The binder covered a surface of a YCII-related domain-containing protein where a helix, several strands and a loop come together. The helix presented aromatic and charged side chains, the strands lay beside it, and the loop formed a more polar edge.

Target sequence: MKYLLLGYTSAAAWDAATAEKPSPEALAAFAVYRRFERELLDTGELLSTEGLGHPAVSTTVHRTPDGTTATDGPFAELKEVLASFAVIDVVDRERAVEIASRIVEVLGEPIEIRPVMGEDFTA

Starting minibinder, 64 residues: ELEELESRFAEAFSELTSSSPAYAFRSLIRYQREQSKKARESEDEEEKKAILRDAVSQLEQVLS

Predicted complex (target, then binder):
């Protein structure tokens, strides 16, 4: 069963982000997360994952009466912004929650679990 | 030696960026790119070594 793990961060935290030296705690968390990520790749449960650019570099395309238009920026300005995604393929929803919970526990930022639509649209 | 540090940095950085482009490492990758730039732009060999020792230590910890 495929799920999309959507990682969020605050817009304020992202705007404040700089190339600062990571703390020892941050390095330890990165190491734990990397090990877990490699385990999920080895089991075939993690299919892909990517970090996303800042919402300010988005382009939003709309249909108008005169055709399609492209505008700079995200569809909506939000305080919580999408920062990453992963595609996972797992046995059930409980496994998806377990994976997301371990990532949140290590990295501290929230994850939304969204089922990927398949031939079964009952979700 | 400076050549050894440069080689270890390049190897570790390549391994991290090719295997794990996820958001979780974005801040670390950004920091490491800036440190690499500072080392390249430095005219002081001891400063280059200090920068690269710290950078390599961080990358190797995460990859361990």
């Amino acid at each position: 069963m495929k799920y999309l793990l959507l990682g969020y961060t605050s817009a304020a935290a992202w705007d404040a982000a700089t190339a600062e030296k990571p703390s020892p705690e941050a390095l330890a968390a990165f190491a734990v997360y990397r090990r877990f990520e490699r385990e999920l790749l080895d089991t075939g449960e993690l299919l892909s994952t990517e970090g996303l650019g800042h919402p300010a570099v988005s382009t939003t395309v709309h249909r108008t009466p005169d055709g399609t238009t492209a505008t700079d920026g995200p569809f909506a300005e939000l305080k919580e912004v999408l920062a990453s995604f992963a595609v996972i393929d797992v046995v059930d929803r409980e496994r998806a929650v377990e994976i997301a919970s371990r990532i949140v526990e290590v990295l501290g930022e929230p994850i939304e679990i969204r089922p990927v639509m398949g031939e079964d649209f009952t979700a | 030696e400076l050549e050894e540090l440069e080689s270890r940095f390049a190897e570790a950085f390549s391994e991290l960026t090719s295997s794990s482009p996820a958001y979780a490492f974005r801040s670390l990758i950004r920091y490491q790119r800036e440190q690499s730039k500072k080392a390249r732009e430095s005219e002081d060999e001891e400063e280059k070594k200090a920068i690269l020792r710290d950078a390599v230590s961080q990358l190797e910890q995460v990859l361990s």

At the outset, binder F25 and L28 on helix 2 lay against F30 of the target helix, binder Y23 reached the strands, and binder R30 and Y31 met the target loop from T18 to P22. Salt bridges joined binder E15 to target R34 and binder D54 to target K21.

All structures and changes in binding were computed, and none was checked by experiment. Each variant was compared with its parent, the best design up to that point, and all substitutions were in the binder.

## Variant 1: E34K and D54T

E34K with D54T was predicted to be neutral, and the parent was kept. Binder residue 34 touched target A19 with either charge, while threonine at 54 gave up the salt bridge to target K21. That ion pair therefore seemed dispensable, unless the lysine compensated for its loss.

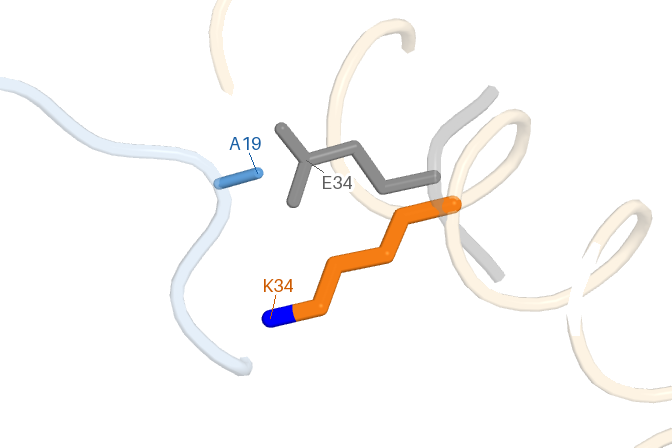
E34K beside target A19, with the old side chain in gray, the new one in orange and the target in blue. Here and below, any dashes link polar atoms that lie close in one sampled model; some don't hold up in repeat predictions, and the text doesn't count them.

## Variant 2: S19P and F25N

Predicted affinity fell with S19P and F25N. The binder's phenylalanine had rested against target F30, Y33 and R34, whereas the small, polar asparagine only grazed F30. Proline found target L41, and binder S20 exchanged hydrogen-bond partners. Lost nonpolar contact at 25 was a plausible cause, though the two substitutions were not separated.

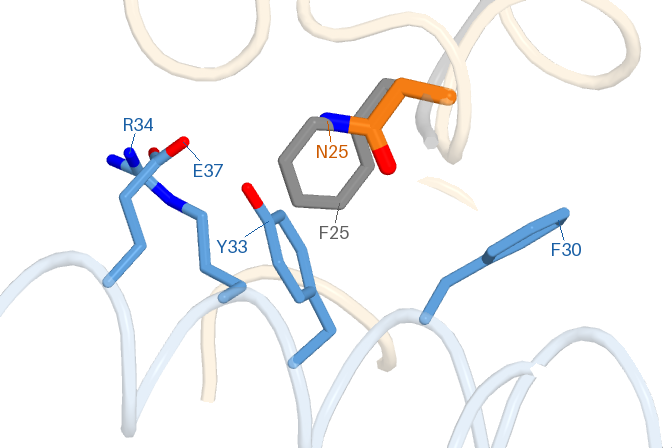
F25N with target F30, Y33, R34 and E37.

## Variant 3: R30H and Q61N

The pair R30H and Q61N was computed to be unfavorable. Histidine kept the arginine's contacts with target T18 and A19, but asparagine, one methylene shorter than glutamine, no longer reached target L27. Either that gap or a poorer fit of histidine against the loop could have been responsible.

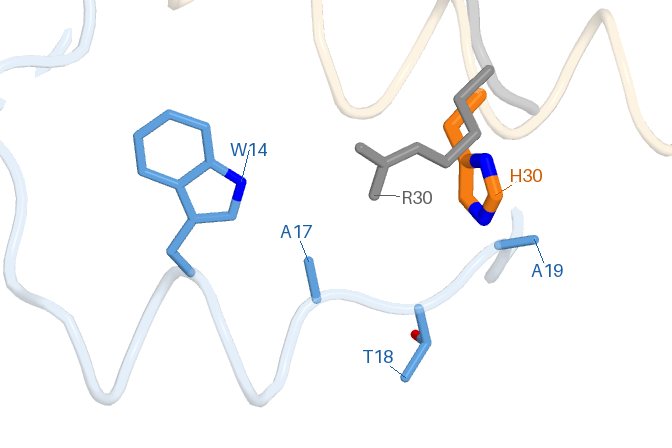
R30H near target W14, A17, T18 and A19.

## Variant 4: R26W and Q58V

With R26W and Q58V, predicted binding was reduced. Tryptophan made fuller contact with target W14 than arginine had, and valine stayed against target L27. A hydrogen bond from the binder's L63 backbone to target R34 disappeared, but it had also gone in the neutral first variant, so the contacts did not explain the decline.

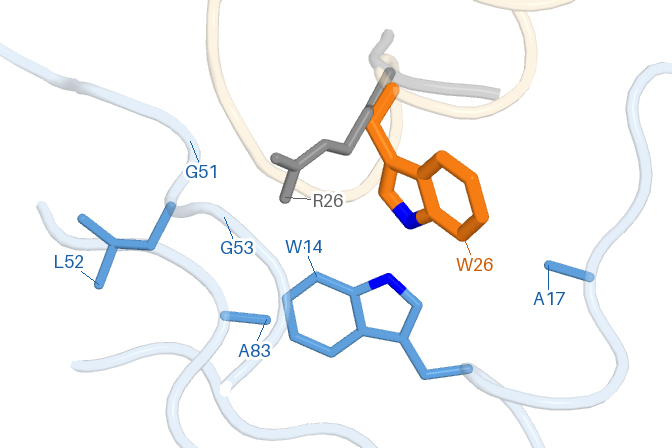
R26W among target W14, A17, L52 and A83.

## Variant 5: L16D and R26F

Predicted affinity was far lower for L16D with R26F. The variant could not be placed reliably on the target, so its contacts were unknown. Both original residues had only brushed the target. Aspartate favors helices much less than leucine does and may have disturbed binder helix 1, but that remained conjecture.

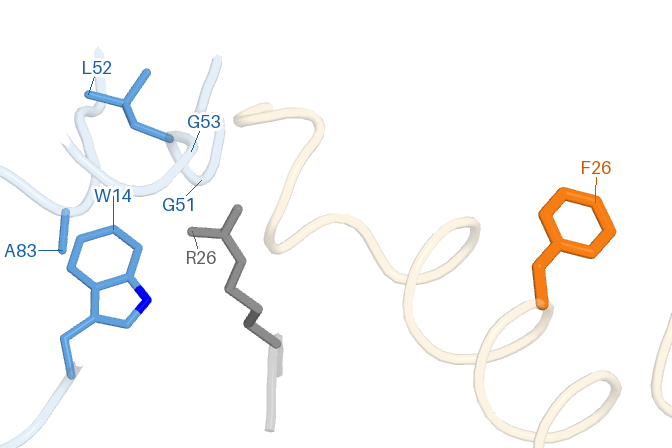
R26F, with the variant laid onto the parent's pose, near target W14, L52 and A83.

## Variant 6: F25M

F25M alone left predicted binding essentially unchanged, and the starting design remained the parent. Methionine held on to target F30 and R34 but not Y33, and binder S20 lost its hydrogen bond to target E37. A flexible nonpolar chain could apparently stand in for the aromatic ring.

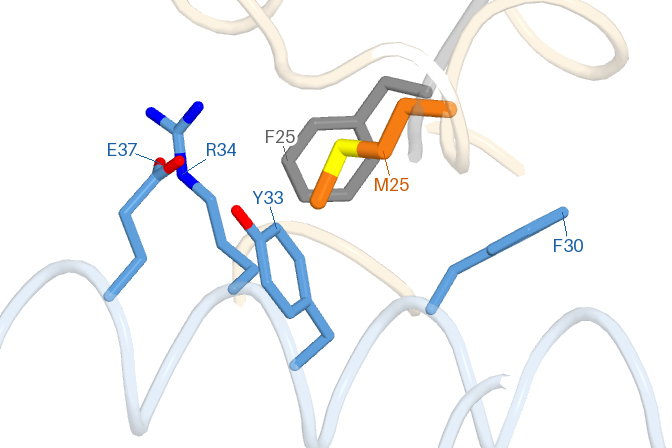
F25M beside target F30, Y33, R34 and E37.

## Variant 7: P21Y and L28I

Combining P21Y with L28I was predicted to be deleterious. Isoleucine kept target F30 and added P22 and L27, while tyrosine lost the proline's contact with target E50 and found no lasting partner. Proline restricts the backbone, so its removal may have loosened the binder loop leading into helix 2.

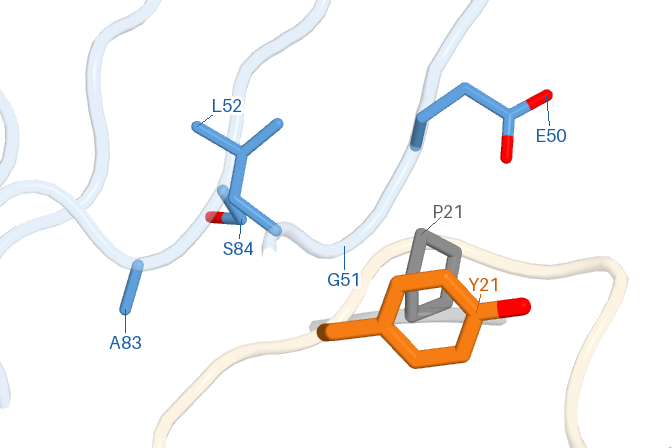
P21Y, with the parent laid onto the new pose, near target E50, G51 and S84.

## Variant 8: A22W and Q58M

Predicted affinity rose with A22W and Q58M, and this variant became the parent. Alanine had scarcely reached target G51, but tryptophan lay against Y33, S84, F85, A86 and L107, between the target's strands and helices. Methionine kept target L27 and added K21, and the binder's Y23 backbone gained a hydrogen bond to target S84. Burial of the large indole in a mostly nonpolar pocket probably mattered, although methionine may have shared the credit.

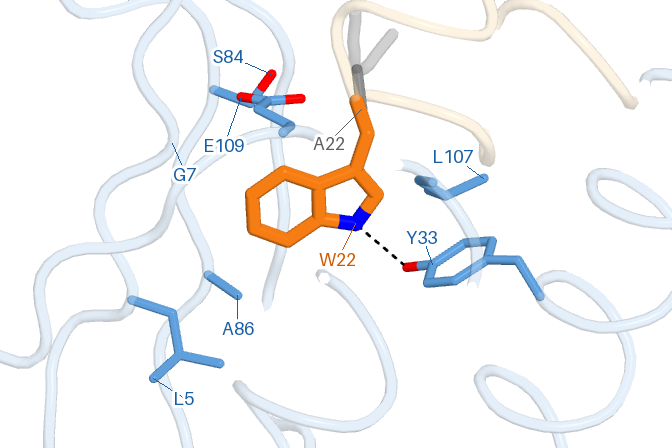
A22W, with the previous parent laid onto the new pose, among target Y33, S84, A86 and L107.

## Variant 9: F25R

The single substitution F25R was computed to be strongly unfavorable. Arginine still touched target F30 and R34 but left Y33, and the backbone hydrogen bond from binder Y23 to target S84 was lost. Its positive charge sat close to that of target R34, so repulsion likely compounded the loss of a nonpolar ring.

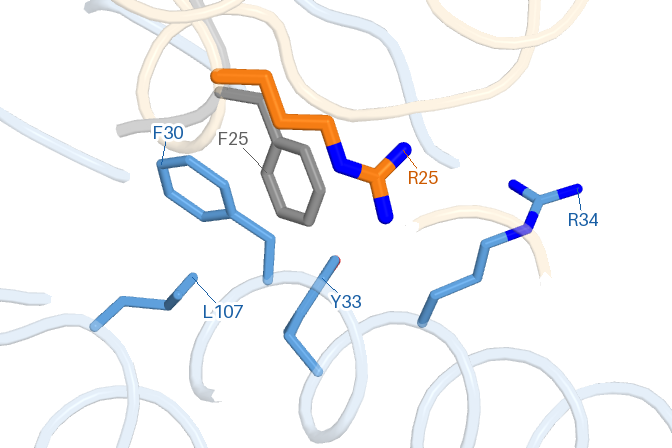
F25R with target F30, Y33, R34 and L107.

## Variant 10: E15N and P21Y

E15N together with P21Y lowered predicted affinity. Uncharged asparagine could not keep the salt bridge to target R34. Tyrosine traded the proline's contacts with target T49 and E50 for Y33 and a backbone hydrogen bond to E37. Both variants carrying P21Y had now fallen short, which suggested a preference for proline, though neither isolated it.

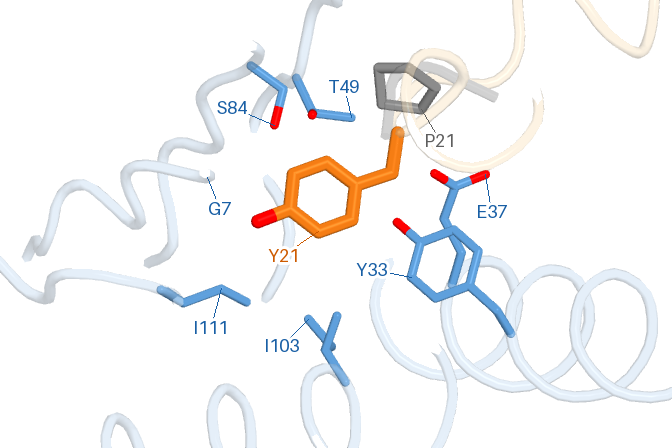
P21Y near target Y33, E37, T49 and S84.

## Variant 11: W22E and L63W

Predicted binding was reduced by W22E and L63W. Glutamate kept none of the indole's pocket contacts, while tryptophan at 63 simply met target R34 as leucine had. Binder E15 and S19 also lost their polar links to that arginine. Emptying the pocket was the likeliest cause, since a carboxylate is costly to bury among nonpolar groups.

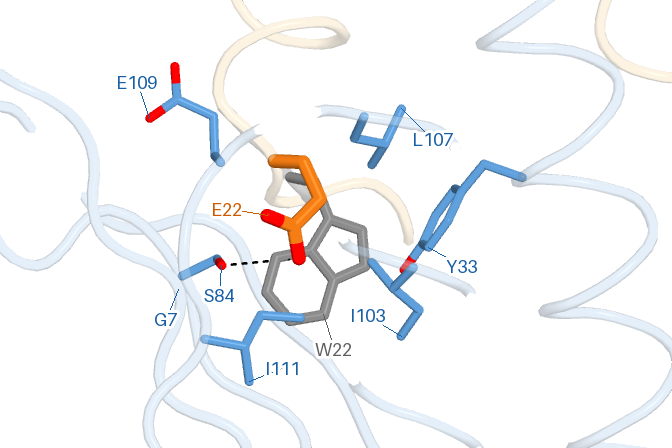
W22E with target Y33, S84, I103, L107 and I111.

## Variant 12: F25M

Made in the parent carrying W22 and M58, F25M was predicted to be beneficial and was carried forward. Methionine lay against target F30, Y33 and L107, where phenylalanine had met F30, Y33 and R34. Binder W22 now also reached target L5, and binder L28 reached target L27. The same substitution had been neutral in variant 6, so context mattered. Perhaps the flexible chain let the nearby tryptophan settle more deeply.

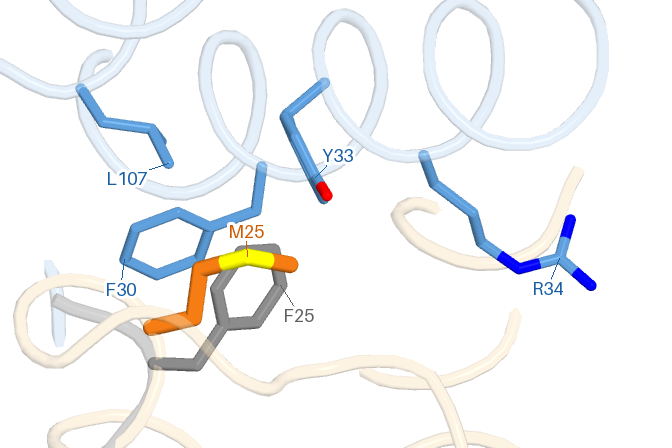
F25M among target F30, Y33, R34 and L107.

## Variant 13: Y23V and M25W

Predicted affinity fell sharply with Y23V and M25W. Valine retained target T9, A83 and E109 but lost W14. The new tryptophan touched target F30 and Y33 without L107, and binder W22 slipped away from target A86 and I103. Extra bulk at 25 may have disturbed the pocket just as the smaller residue at 23 covered less surface.

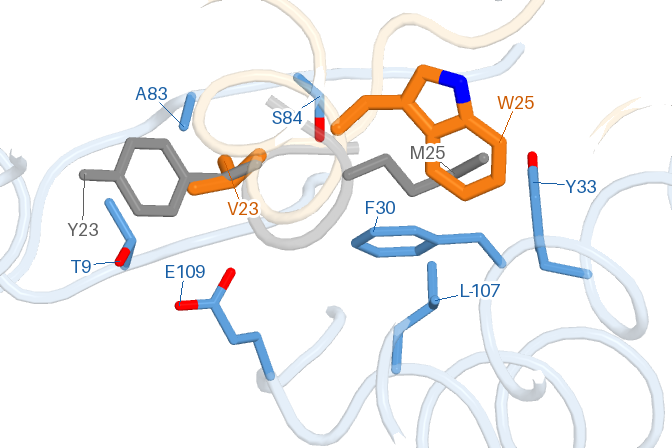
Y23V and M25W with target T9, F30, Y33, A83 and L107.

## Variant 14: Y23Q and R26E

Y23Q with R26E was predicted to be highly deleterious. Glutamine kept much the same neighbors as tyrosine, though it offered them no aromatic face. Glutamate lost the arginine's contact with target W14 and its hydrogen bonds to the backbone of target L52 and A83, which a carboxylate cannot donate. Both changes could have contributed.

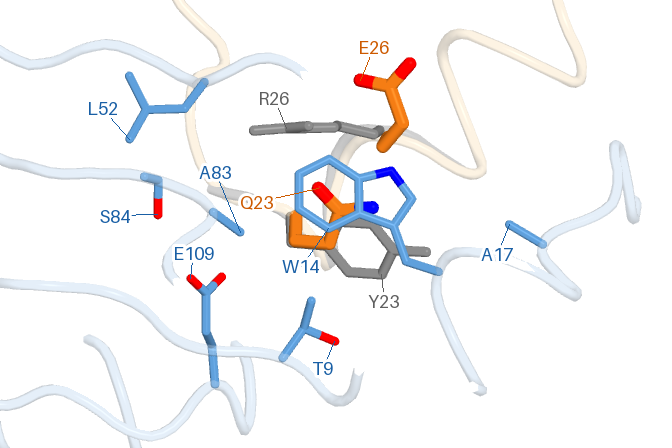
Y23Q and R26E near target T9, W14, L52, A83 and E109.

## Variant 15: W22A and M25F

Restoring two starting residues through W22A and M25F gave lower predicted affinity. Alanine vacated the pocket and lost a hydrogen bond to target Y33, phenylalanine missed target L107, and binder R26 lost its bonds to the target backbone. The result supported the value of binder W22 and M25 as a pair without dividing it between them.

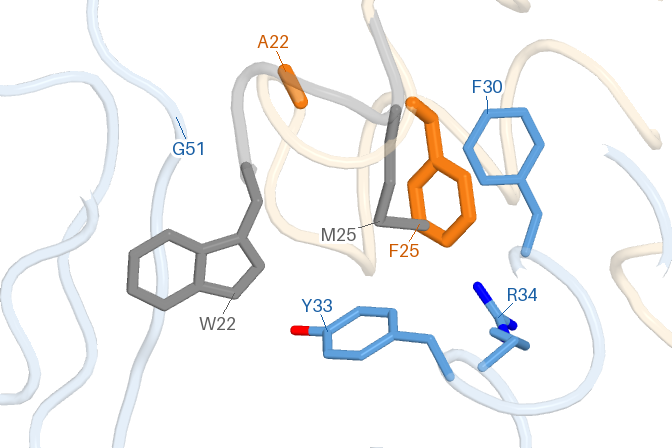
W22A and M25F, with the parent laid onto the new pose, beside target F30, Y33, R34 and G51.

## Variant 16: M25Y and S27H

For M25Y with S27H, predicted binding was greatly reduced. Histidine gained target A17, but tyrosine lost the methionine's contact with target L107, and binder W22 withdrew from target L5 and I103. As in variant 13, a large ring at 25 coincided with a less enclosed tryptophan, hinting at crowding, although histidine may also have fitted poorly.

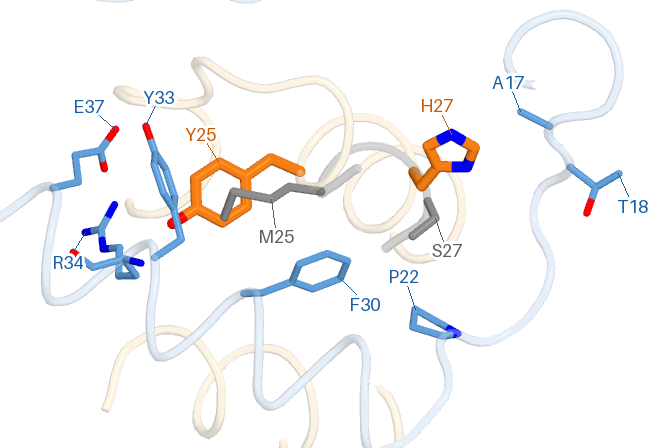
M25Y and S27H with target A17, P22, F30 and Y33.

## Variant 17: S19P and R26Y

S19P with R26Y was computed to be favorable, and both entered the parent. Tyrosine made no persistent target contact, giving up those of arginine, and the salt bridge from binder E15 disappeared. However, binder S20 and P21 each gained a main-chain hydrogen bond with the backbone of target G51. Proline, itself only skimming target T49 and E50, may have shaped the loop for this pairing. It had also appeared in the unfavorable variant 2, alongside F25N, and was never tested alone.

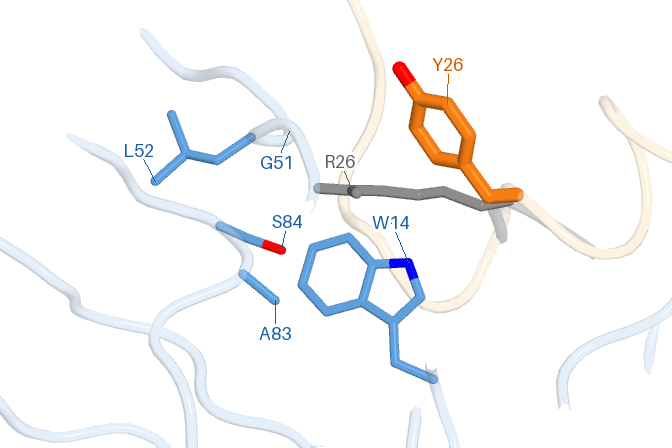
R26Y near target W14, G51, L52, A83 and S84.

## Variant 18: S20T and A24Q

Predicted affinity was lower after S20T and A24Q. Threonine hydrogen-bonded to target E50 but lacked the serine's backbone pairing with G51. Glutamine stayed against target L107 and added a hydrogen bond to E109, while binder M25 lost target R34. The new polar contact apparently did not repay these losses.

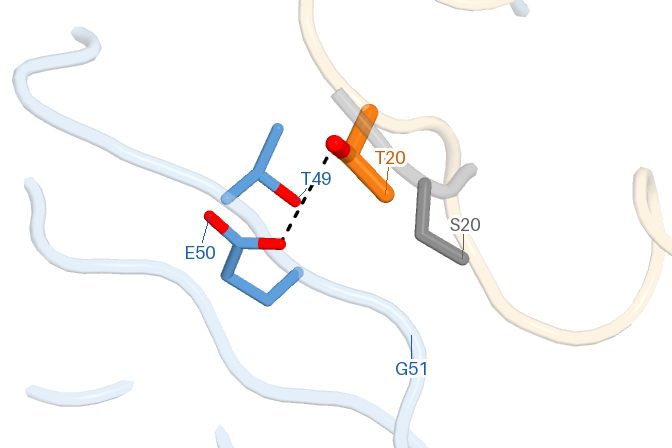
S20T beside target T49, E50 and G51.

## Variant 19: Y31R and S64G

Y31R and S64G brought a large fall in predicted affinity. Tyrosine had lain along target E20, K21 and P22, whereas arginine touched only K21, placing two positive charges together. Glycine lost a backbone hydrogen bond to target R38. Repulsion and poorer coverage of the loop seemed the likelier explanation, though the terminal change could not be excluded.

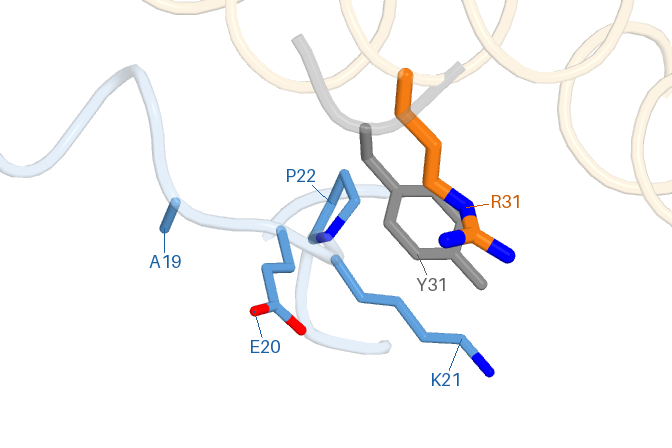
Y31R with target A19, E20, K21 and P22.

## The final design and the target's preferences

The best design was variant 17, which carried S19P, A22W, F25M, R26Y and Q58M. Its predicted affinity was far higher than that of the starting design, and its interface was modelled with confidence.

Final sequence: ELEELESRFAEAFSELTSPSPWYAMYSLIRYQREQSKKARESEDEEEKKAILRDAVSMLEQVLS

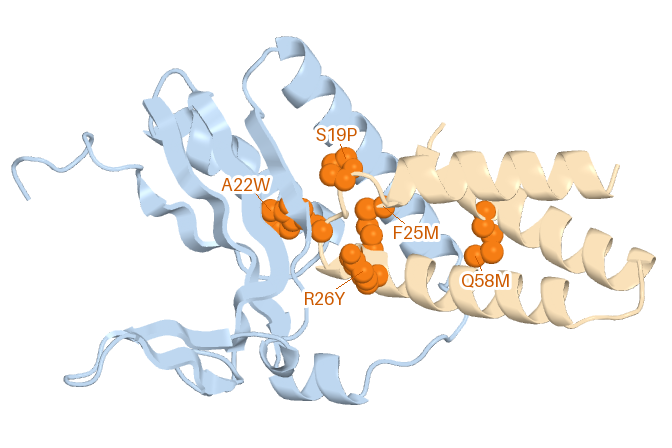
The final complex, with the target in pale blue, the binder in pale orange and side chains that differ from the start as orange spheres.

The predictions favored an interface centered on the binder loop and the start of helix 2. Tryptophan at 22 filled the pocket lined by target Y33, F85, I103, L107 and I111. With it in place, flexible, nonpolar methionine was preferred at 25, against target F30 and Y33. Binder P19, S20 and P21 formed a loop whose backbone paired with target G51. Tyrosines at 23 and 31 covered the target's strands and loop, and nonpolar binder L28, M58 and V62 covered the patch formed by target P22, L27 and F30.

The predictions disfavored positive charge at 25, next to target R34. On the less certain evidence of paired substitutions, they also disfavored arginine at 31 beside target K21, a small or acidic residue at 22, asparagine or rings larger than phenylalanine at 25, and replacement of binder P21 or Y23. The salt bridges from binder E15 and D54 appeared less important than a filled pocket, well-fitted nonpolar contacts and backbone hydrogen bonds.